Q: On one helix of the target, an ACT domain-containing protein from Raineyella, an arginine stands beside a strand with three more arginines close by. The binder is a nanobody. Which sequences are we starting from?
Target: MTEQAADPSVPRSWVALVECLDQPGALMALASVFAERGVNFTSLATGALDGRPGAISLTFVATARQCQVLRRAAGRLTVVTSLVLRPFDHPGARAAGVVRMPPGIAFRPPAEVDVMWSGDSAAGQPVLVEGTLAAVAAVAAAAREAGALTIGTVISEVR
Starting nanobody: QVQLVESGGGSVQAGGSLRLSCAASGTTSDLFIAGWFRQAPGKEREGVAALNTINGRTYYADSVKGRFTVSLDNAKNTVYLQMNSLKPEDTALYYCAASESFRSYWGLASNYDYWGQGTQVTVSA

The predicted pose of the binder on its target:
């Protein structure tokens, strides 16, 4: 699968799904790779509700050159057992989200955004969405502008 | 952007050895894992061996451990599969594969981005 080439000196958004050995300091070691190179996360999430270590998902803004440096540095960590890194808009990056609106306020994903969704927020139900990461992020942004009370998202897959 | 070309296949009697080569060209600096798959007639393609190009870790299917060795020559951008003590059940079409991503389960074909054309290995009794 080929993406359109981007100028390696222009910052763009990236997503990574990382698995680590279940040991103290694994998350710190991963975060330090980014900090040492002056790259902030735009998001970071980890954990599974069943008490087992989950994949660590993260998003960040960097040039393609910086991203390659980060990929290699993270990949050298002995605690890292899996690393998949893609542009933020890669179709293999998928997410889900939950949107809660104020009482009586209707919200639905914008028609041009291709997500699966359900829920009648005017009736007090949460709006649930699933789609590509880029699509779910677009829904989250629209919901925030519409006055959502809470927005929870999870990166479910990066292929 | 990455092209993989296998060589070194052929026929050999049981107990013999072969070395497969996989030459990589193109933008190979982004590769994270390289490895070997095989497919016998009527069977699914299965992982044989793989090498993480960043940290040097190697992985092997249980059926080939101790007999096969995967290695990398960075100067030539070439991954090798040394196959010793060959058995008739090793008869298969062998594929080189590589990816810009590394995942815990190294042996799943759908996790690999680039593939070679395959080279036949035939082991006679």

A: That arginine is R71 of the target, counting straight along each chain as shown. R72 and R76 share its helix, and R86 lies at the end of the neighbouring strand, T81 to R86. The patch is therefore rich in positive charge, but it also has greasy spots such as V80, L83 and V84, and a bare glycine, G75. Everything said here about better or worse rests on an interface score computed by a structure prediction model, and the structures are predicted too; nothing is measured. The starting nanobody has no reliably predicted position on the target, so at first there are no contacts to reason from.

Q: The first step is R103N, in the nanobody's third loop, CDR3. What happens?

A: Predicted affinity falls, and the parent stays as it is. The change swaps a long, positively charged side chain for a short, neutral amide. Neither version is placed reliably, so the contacts can't say why.

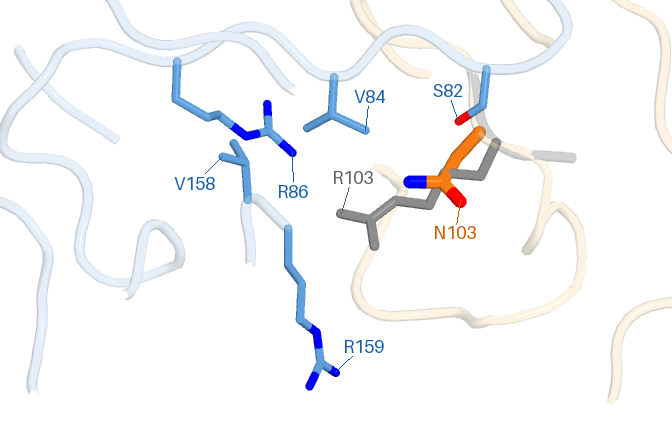
Close-up of R103N with the old side chain in gray, the new one in orange and target residues S82, V84, R86, V158 and R159 in blue. The close-ups each come from a single predicted structure, whose polar contacts are dashed; only those that persist from model to model count as bonds in the text.

Q: Next, D30S/S101L/R103H, one change in CDR1 and two in CDR3?

A: The triple variant scores below the parent and is set aside. It removes a negative charge at 30, puts a greasy side chain at 101 and shortens the one at 103. With no dependable placement before or after, the loss can't be assigned to any one of the three.

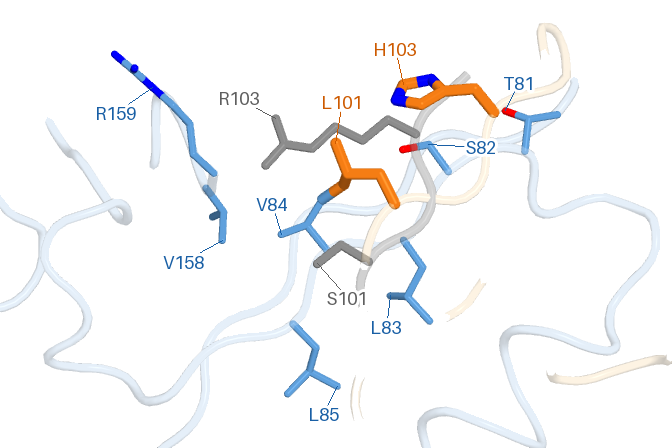
Close-up of S101L and R103H, with target residues T81, S82, L83, V84, L85, V158 and R159 drawn.

Q: What does S110N, late in CDR3, do?

A: Computed binding stays about level, so the parent is kept. Serine and asparagine are both small, polar and uncharged, which may be why the score hardly notices. There is still no trusted pose to check that against.

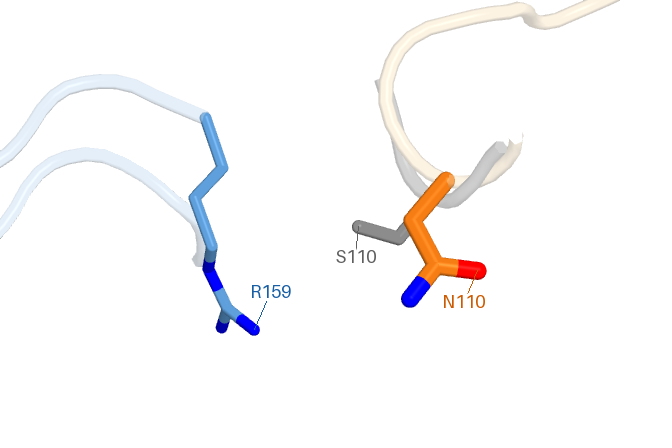
Close-up of S110N, with target residue R159 drawn.

Q: And R103T, back at position 103?

A: This change is expected to reduce affinity, and it isn't carried forward. Threonine, like asparagine at the same position, is shorter than arginine and has no charge. The contacts remain unresolved, so whether length or charge matters is open.

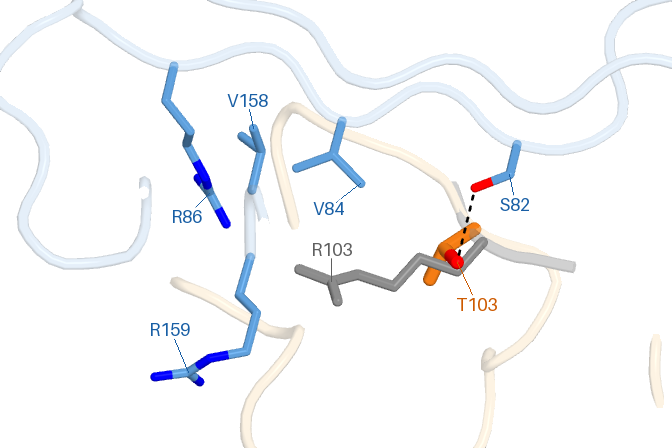
Close-up of R103T, with target residues S82, V84, R86, V158 and R159 drawn.

Q: Now F32I in CDR1, an aromatic ring exchanged for a smaller aliphatic side chain?

A: Predicted affinity rises by a large margin, and F32I becomes part of the parent. The model now places the nanobody with confidence, and I32 lies against R71 of the target. A plausible inference is that a compact greasy side chain suits this spot better than a bulky ring, though F32 has no reliable contacts to compare.

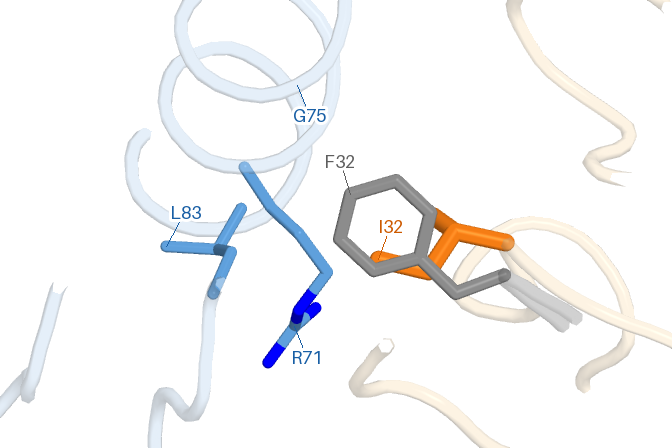
Close-up of F32I, with target residues R71, G75 and L83 drawn.

Q: With I32 in place, what about S101G/F102W in CDR3?

A: Computed binding goes down sharply, and the parent is unchanged. In the parent, S101 touches V84, while the F102 ring rests among G75, V80, T81, S82 and L83. The backbone of F102 also hydrogen-bonds to S82 and, backbone to backbone, to L83. The variant has no dependable placement, so all of this is lost from view. Tryptophan may be too large for the space phenylalanine fills, but glycine arrives with it, and the two effects can't be separated.

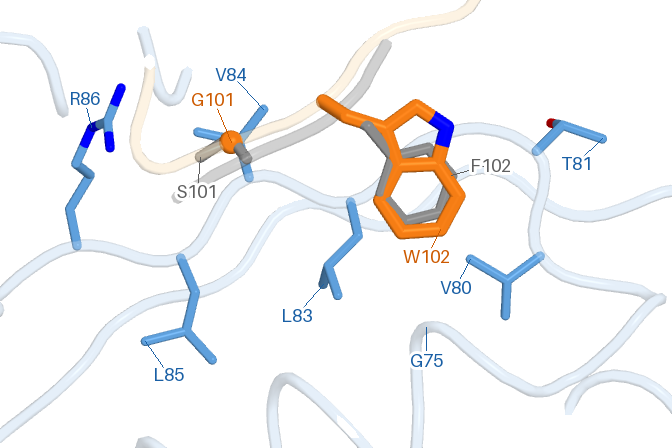
Close-up of S101G and F102W, with target residues G75, V80, T81, L83, V84, L85 and R86 drawn.

Q: Then T53D/F102Y/S110W, spread over CDR2 and CDR3?

A: The variant scores far below the parent and is dropped. T53 has no lasting contact with the target beforehand, F102 sits against the strand as just described, and the backbone of S110 hydrogen-bonds to R159. None of these can be read with confidence afterwards. Tyrosine's added hydroxyl could be unwelcome beside V80 and L83, but that is only one possibility among three simultaneous changes.

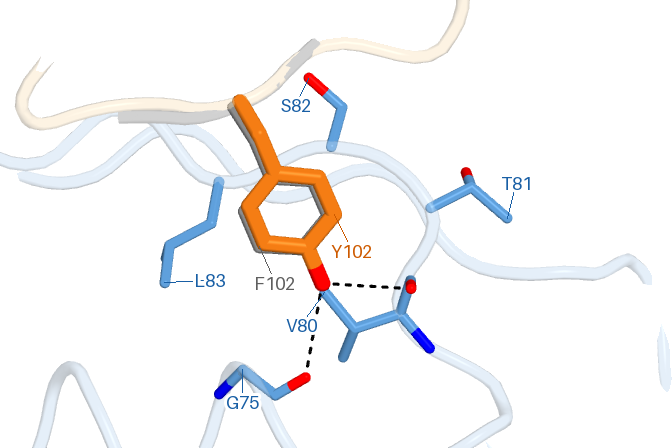
Close-up of F102Y, with target residues G75, V80, T81, S82 and L83 drawn.

Q: What of R103P, now that position 103 can be seen in a pose?

A: A large drop in predicted affinity follows, and R103 stays. In the parent it lies against V84, even though its positive charge is near those of R86 and R159 on the target. Relieving that repulsion might sound helpful, yet every replacement tried here without a full positive charge scores lower, alone or in company. The likely inference is that arginine's long side chain earns more against V84 than its charge costs. Proline also stiffens the backbone, and the variant has no trustworthy pose.

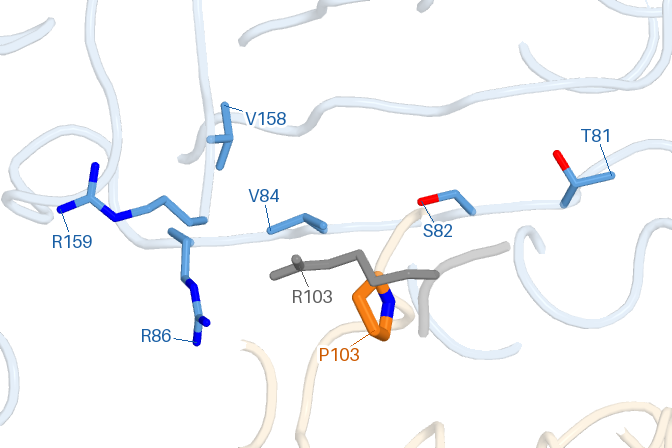
Close-up of R103P, with target residues T81, S82, V84, R86, V158 and R159 drawn.

Q: How does N111T, near the end of CDR3, fare?

A: It is expected to reduce affinity, so N111 is retained. N111 only grazes R159 of the target, and T111 has no steady contact at all. The contact between I32 and R71 also disappears. These are small losses that agree with the lower score without fully explaining it.

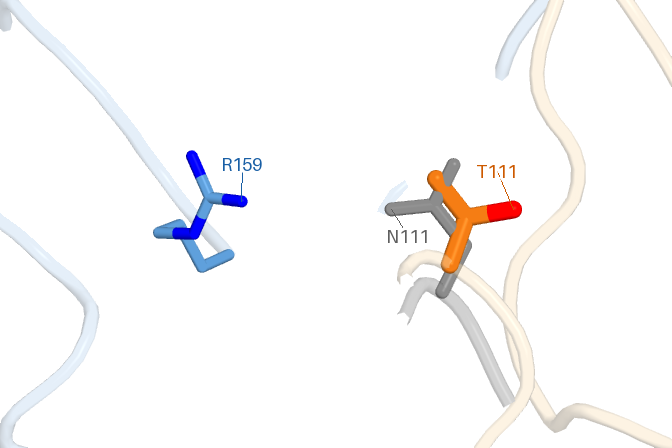
Close-up of N111T, with target residue R159 drawn.

Q: Next comes F102M, a flexible, unbranched side chain in place of the ring.

A: Predicted affinity rises, and F102M joins the parent. M102 touches only V80 and T81, giving up the ring's contacts with G75, S82 and L83, but both backbone hydrogen bonds, to S82 and L83, survive. Elsewhere, the side chains of N52 and N55 gain hydrogen bonds to the backbones of G75 and R76. I32 moves from R71 to G75, and a salt bridge between D113 and R86 is lost. Perhaps the slimmer methionine lets CDR2 settle closer to the helix, and those new bonds outweigh what is given up.

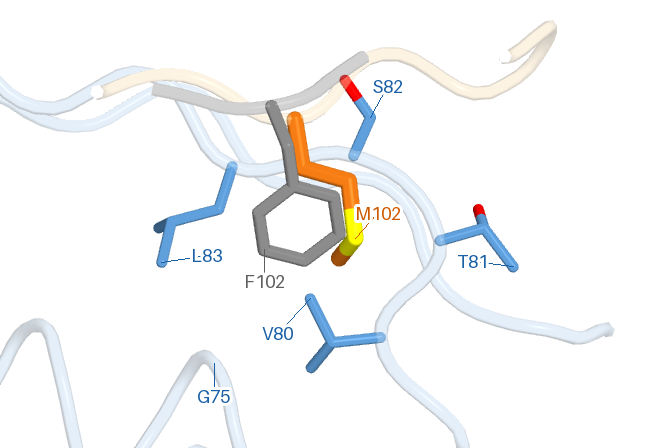
Close-up of F102M, with target residues G75, V80, T81, S82 and L83 drawn.

Q: And S29Y/I54V/R57L, one change in CDR1 and two in CDR2?

A: The combination scores above the parent and is carried forward whole. At 29, serine's hydrogen bond to Q68 gives way to a tyrosine ring lying against Q68 and R72, while the backbone bond to R72 remains. V54 keeps I54's contacts with R72 and R76 but loses the one with G75. R57 has only a faint contact with T78, whereas L57 rests firmly against it. I32 swings back from G75 to R71. Losing a positive charge at 57 may help on a surface this rich in arginine, but the step doesn't show which change matters most.

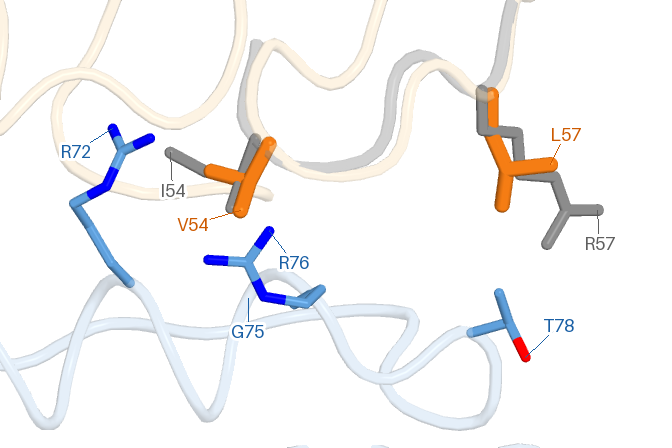
Close-up of I54V and R57L, with target residues R72, G75, R76 and T78 drawn.

Q: What does E100Y/S101N do at the start of CDR3?

A: Computed binding goes up, and both changes are kept. E100 has only slight contact with R71 and L83; Y100 lies against R71 and hydrogen-bonds to it through its backbone. S101 touches V84 and hydrogen-bonds to R86. N101 keeps V84 but exchanges R86 for hydrogen bonds to R71 and to the backbone of L85. There are costs: D30 gains contact with R71 but loses its hydrogen bond to Q68, I32 leaves L83, and S104 loses a backbone pairing with T81. An aromatic ring beside an arginine is usually favorable, which may be part of the gain, though the pair is never split.

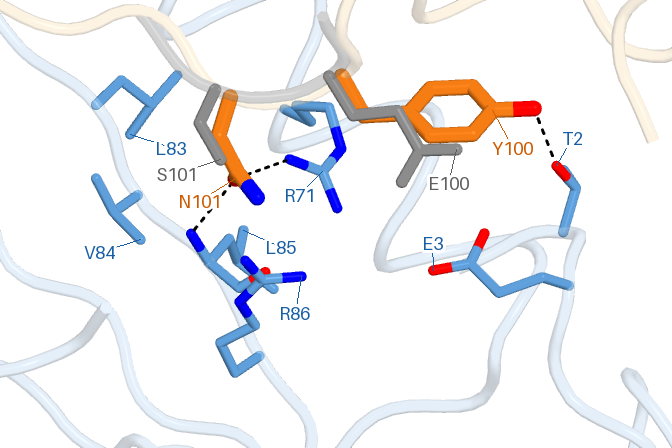
Close-up of E100Y and S101N, with target residues T2, E3, R71, L83, V84, L85 and R86 drawn.

Q: Now N52Y/M102L/S104N, across CDR2 and CDR3?

A: Predicted affinity falls steeply, and the parent holds. Before the step, N52 hydrogen-bonds to the backbone of G75, M102 sits against V80 and T81, and S104 hydrogen-bonds to E19. With the variant, the model finds no placement it trusts. Tyrosine is much larger than asparagine and may crowd the glycine, but three changes at once leave the cause unsettled.

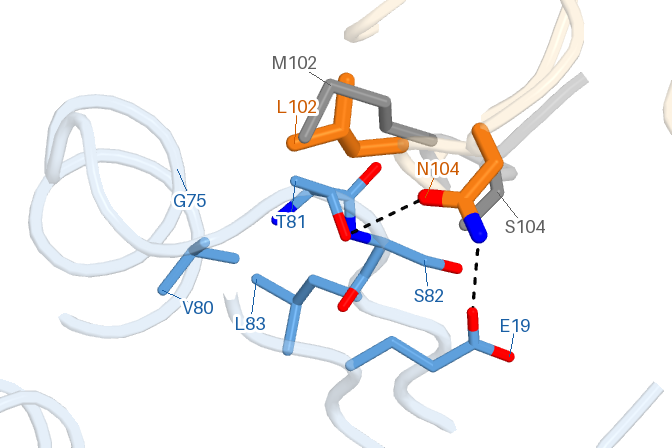
Close-up of M102L and S104N, with target residues E19, G75, V80, T81, S82 and L83 drawn.

Q: Y114F removes a single hydroxyl near the end of CDR3. Does it register?

A: It scores level with the parent, which is left alone. Neither Y114 nor F114 keeps a steady contact with the target, so a flat result is unsurprising.

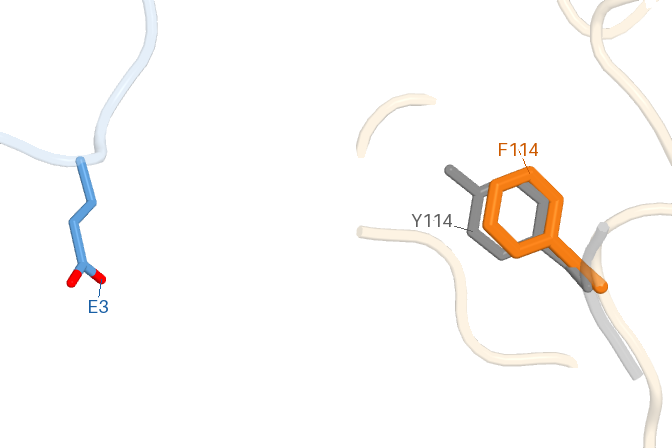
Close-up of Y114F, with target residue E3 drawn.

Q: What about N55L in CDR2, a polar side chain replaced by a greasy one?

A: It is expected to reduce affinity greatly, and N55 remains. The side chain of N55 hydrogen-bonds to the backbone of R76 and lies against R76 and T78. Leucine is similar in size but its side chain can't hydrogen-bond, which probably accounts for much of the loss. The variant itself has no reliable pose.

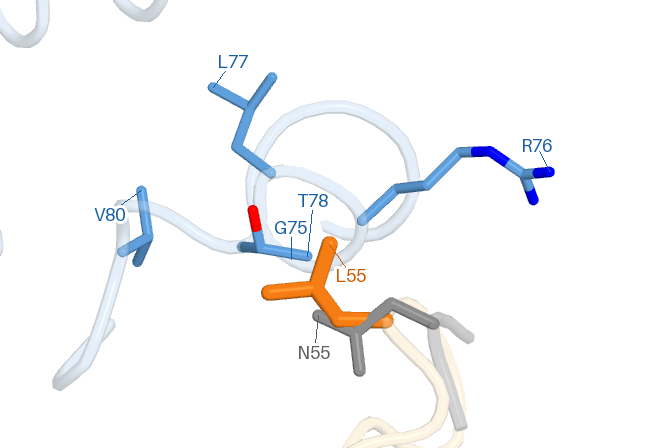
Close-up of N55L, with the variant laid onto the earlier design's pose and target residues G75, R76, L77, T78 and V80 drawn.

Q: And N52D, which puts an acid near all those arginines?

A: Even so, computed binding drops a long way, and the parent keeps N52. Aspartate is nearly the same size as asparagine but carries a negative charge. Since N52 hydrogen-bonds to the backbone of G75, the inference is that this spot needs the neutral amide, and that nearby positive charge doesn't make up for losing it. Again, the variant's placement is unreliable.

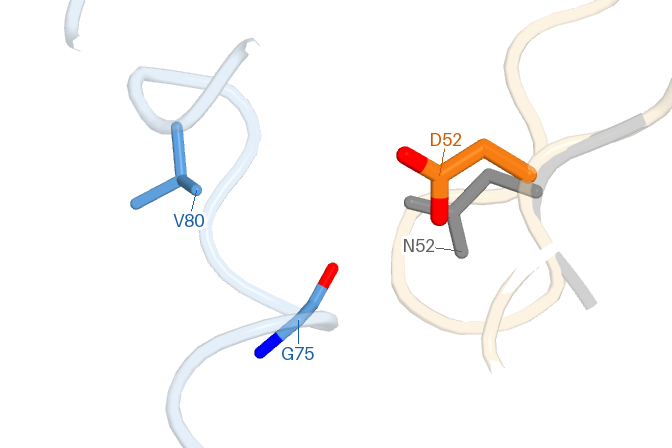
Close-up of N52D, with the variant laid onto the earlier design's pose and target residues G75 and V80 drawn.

Q: Then N101M/M102V, side by side in CDR3?

A: The pair scores far below the parent and is rejected. N101 hydrogen-bonds to R71 and to the backbone of L85 while touching V84; M102 covers V80 and T81 and holds S82 and L83 through its backbone. Methionine at 101 can't replace the amide's hydrogen bonds, a probable part of the loss. Valine at 102 is shorter and may add to it, but no step tests either alone.

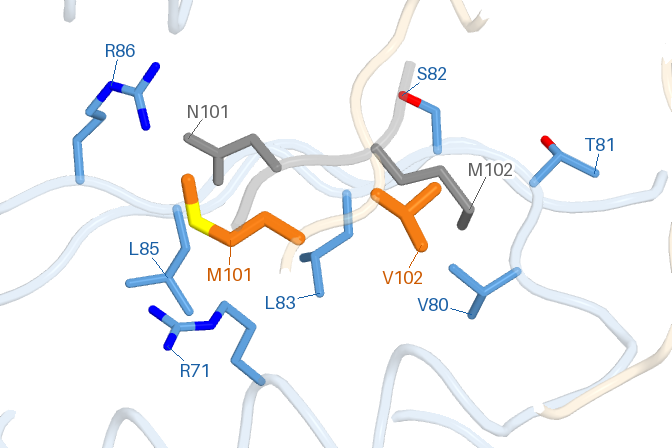
Close-up of N101M and M102V, with target residues R71, V80, T81, S82, L83, L85 and R86 drawn.

Q: And I32L, one aliphatic side chain for another in CDR1?

A: Predicted affinity is essentially unchanged, so I32 stays. Both side chains lie against R71 and G75, and leucine also reaches L83. The two are equally greasy and alike in size, which fits the even result; the extra contact brings no visible gain.

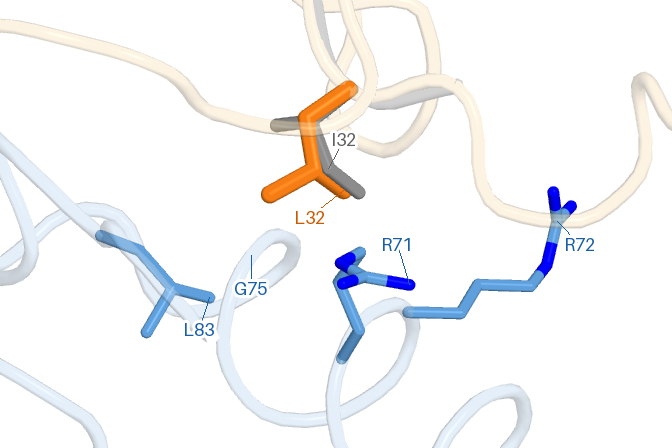
Close-up of I32L, with target residues R71, R72, G75 and L83 drawn.

Q: Which design stands best at the end?

A: It is the parent left by E100Y/S101N, which also carries F32I, F102M and S29Y/I54V/R57L. It scores far above the starting nanobody, and its predicted interface is confident.
Best design: QVQLVESGGGSVQAGGSLRLSCAASGTTYDLIIAGWFRQAPGKEREGVAALNTVNGLTYYADSVKGRFTVSLDNAKNTVYLQMNSLKPEDTALYYCAASYNMRSYWGLASNYDYWGQGTQVTVSA

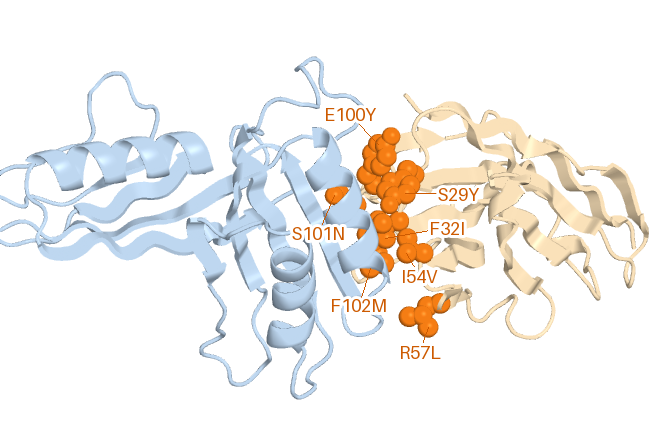
The whole final complex, with the target in pale blue, the nanobody in pale orange and the side chains that differ from the start as orange spheres.

Q: So what does this target want from a binder?

A: The predictions favor three groups of contacts. In CDR1, position 32 wants a mid-sized aliphatic side chain against R71 and G75: isoleucine and leucine do equally well, and phenylalanine does far worse. Beside it, Y29 lies against Q68, V69 and R72, and D30 forms a salt bridge with R71. Both look suitable, but neither has been tested alone.

In CDR2, N52 and N55 are the clearest polar needs. Their side chains hydrogen-bond to the backbones of G75 and R76, and a single change to an acid at 52 or to leucine at 55 is predicted to be very costly. V54 against R72 and R76, and L57 against T78, arrive in a favorable group, so their separate worth is unknown.

In CDR3, the backbone of residue 102 holds S82 and L83, and its side chain should be greasy and slender. Methionine beats phenylalanine in a direct comparison; tryptophan, tyrosine, leucine and valine appear only in losing combinations, so the case against them is weaker. Asparagine at 101 serves R71 and L85, and tyrosine at 100 covers R71, again with shared credit. R103 is best left alone despite its like-charged neighbour R86, and S104 hydrogen-bonds to E19.

What to avoid, then, is a bulky ring at 32, the loss of either CDR2 amide, and any trade of R103 for something shorter. Nor is negative charge a cure-all on this arginine-rich patch: it fits at 30, but fails at 52.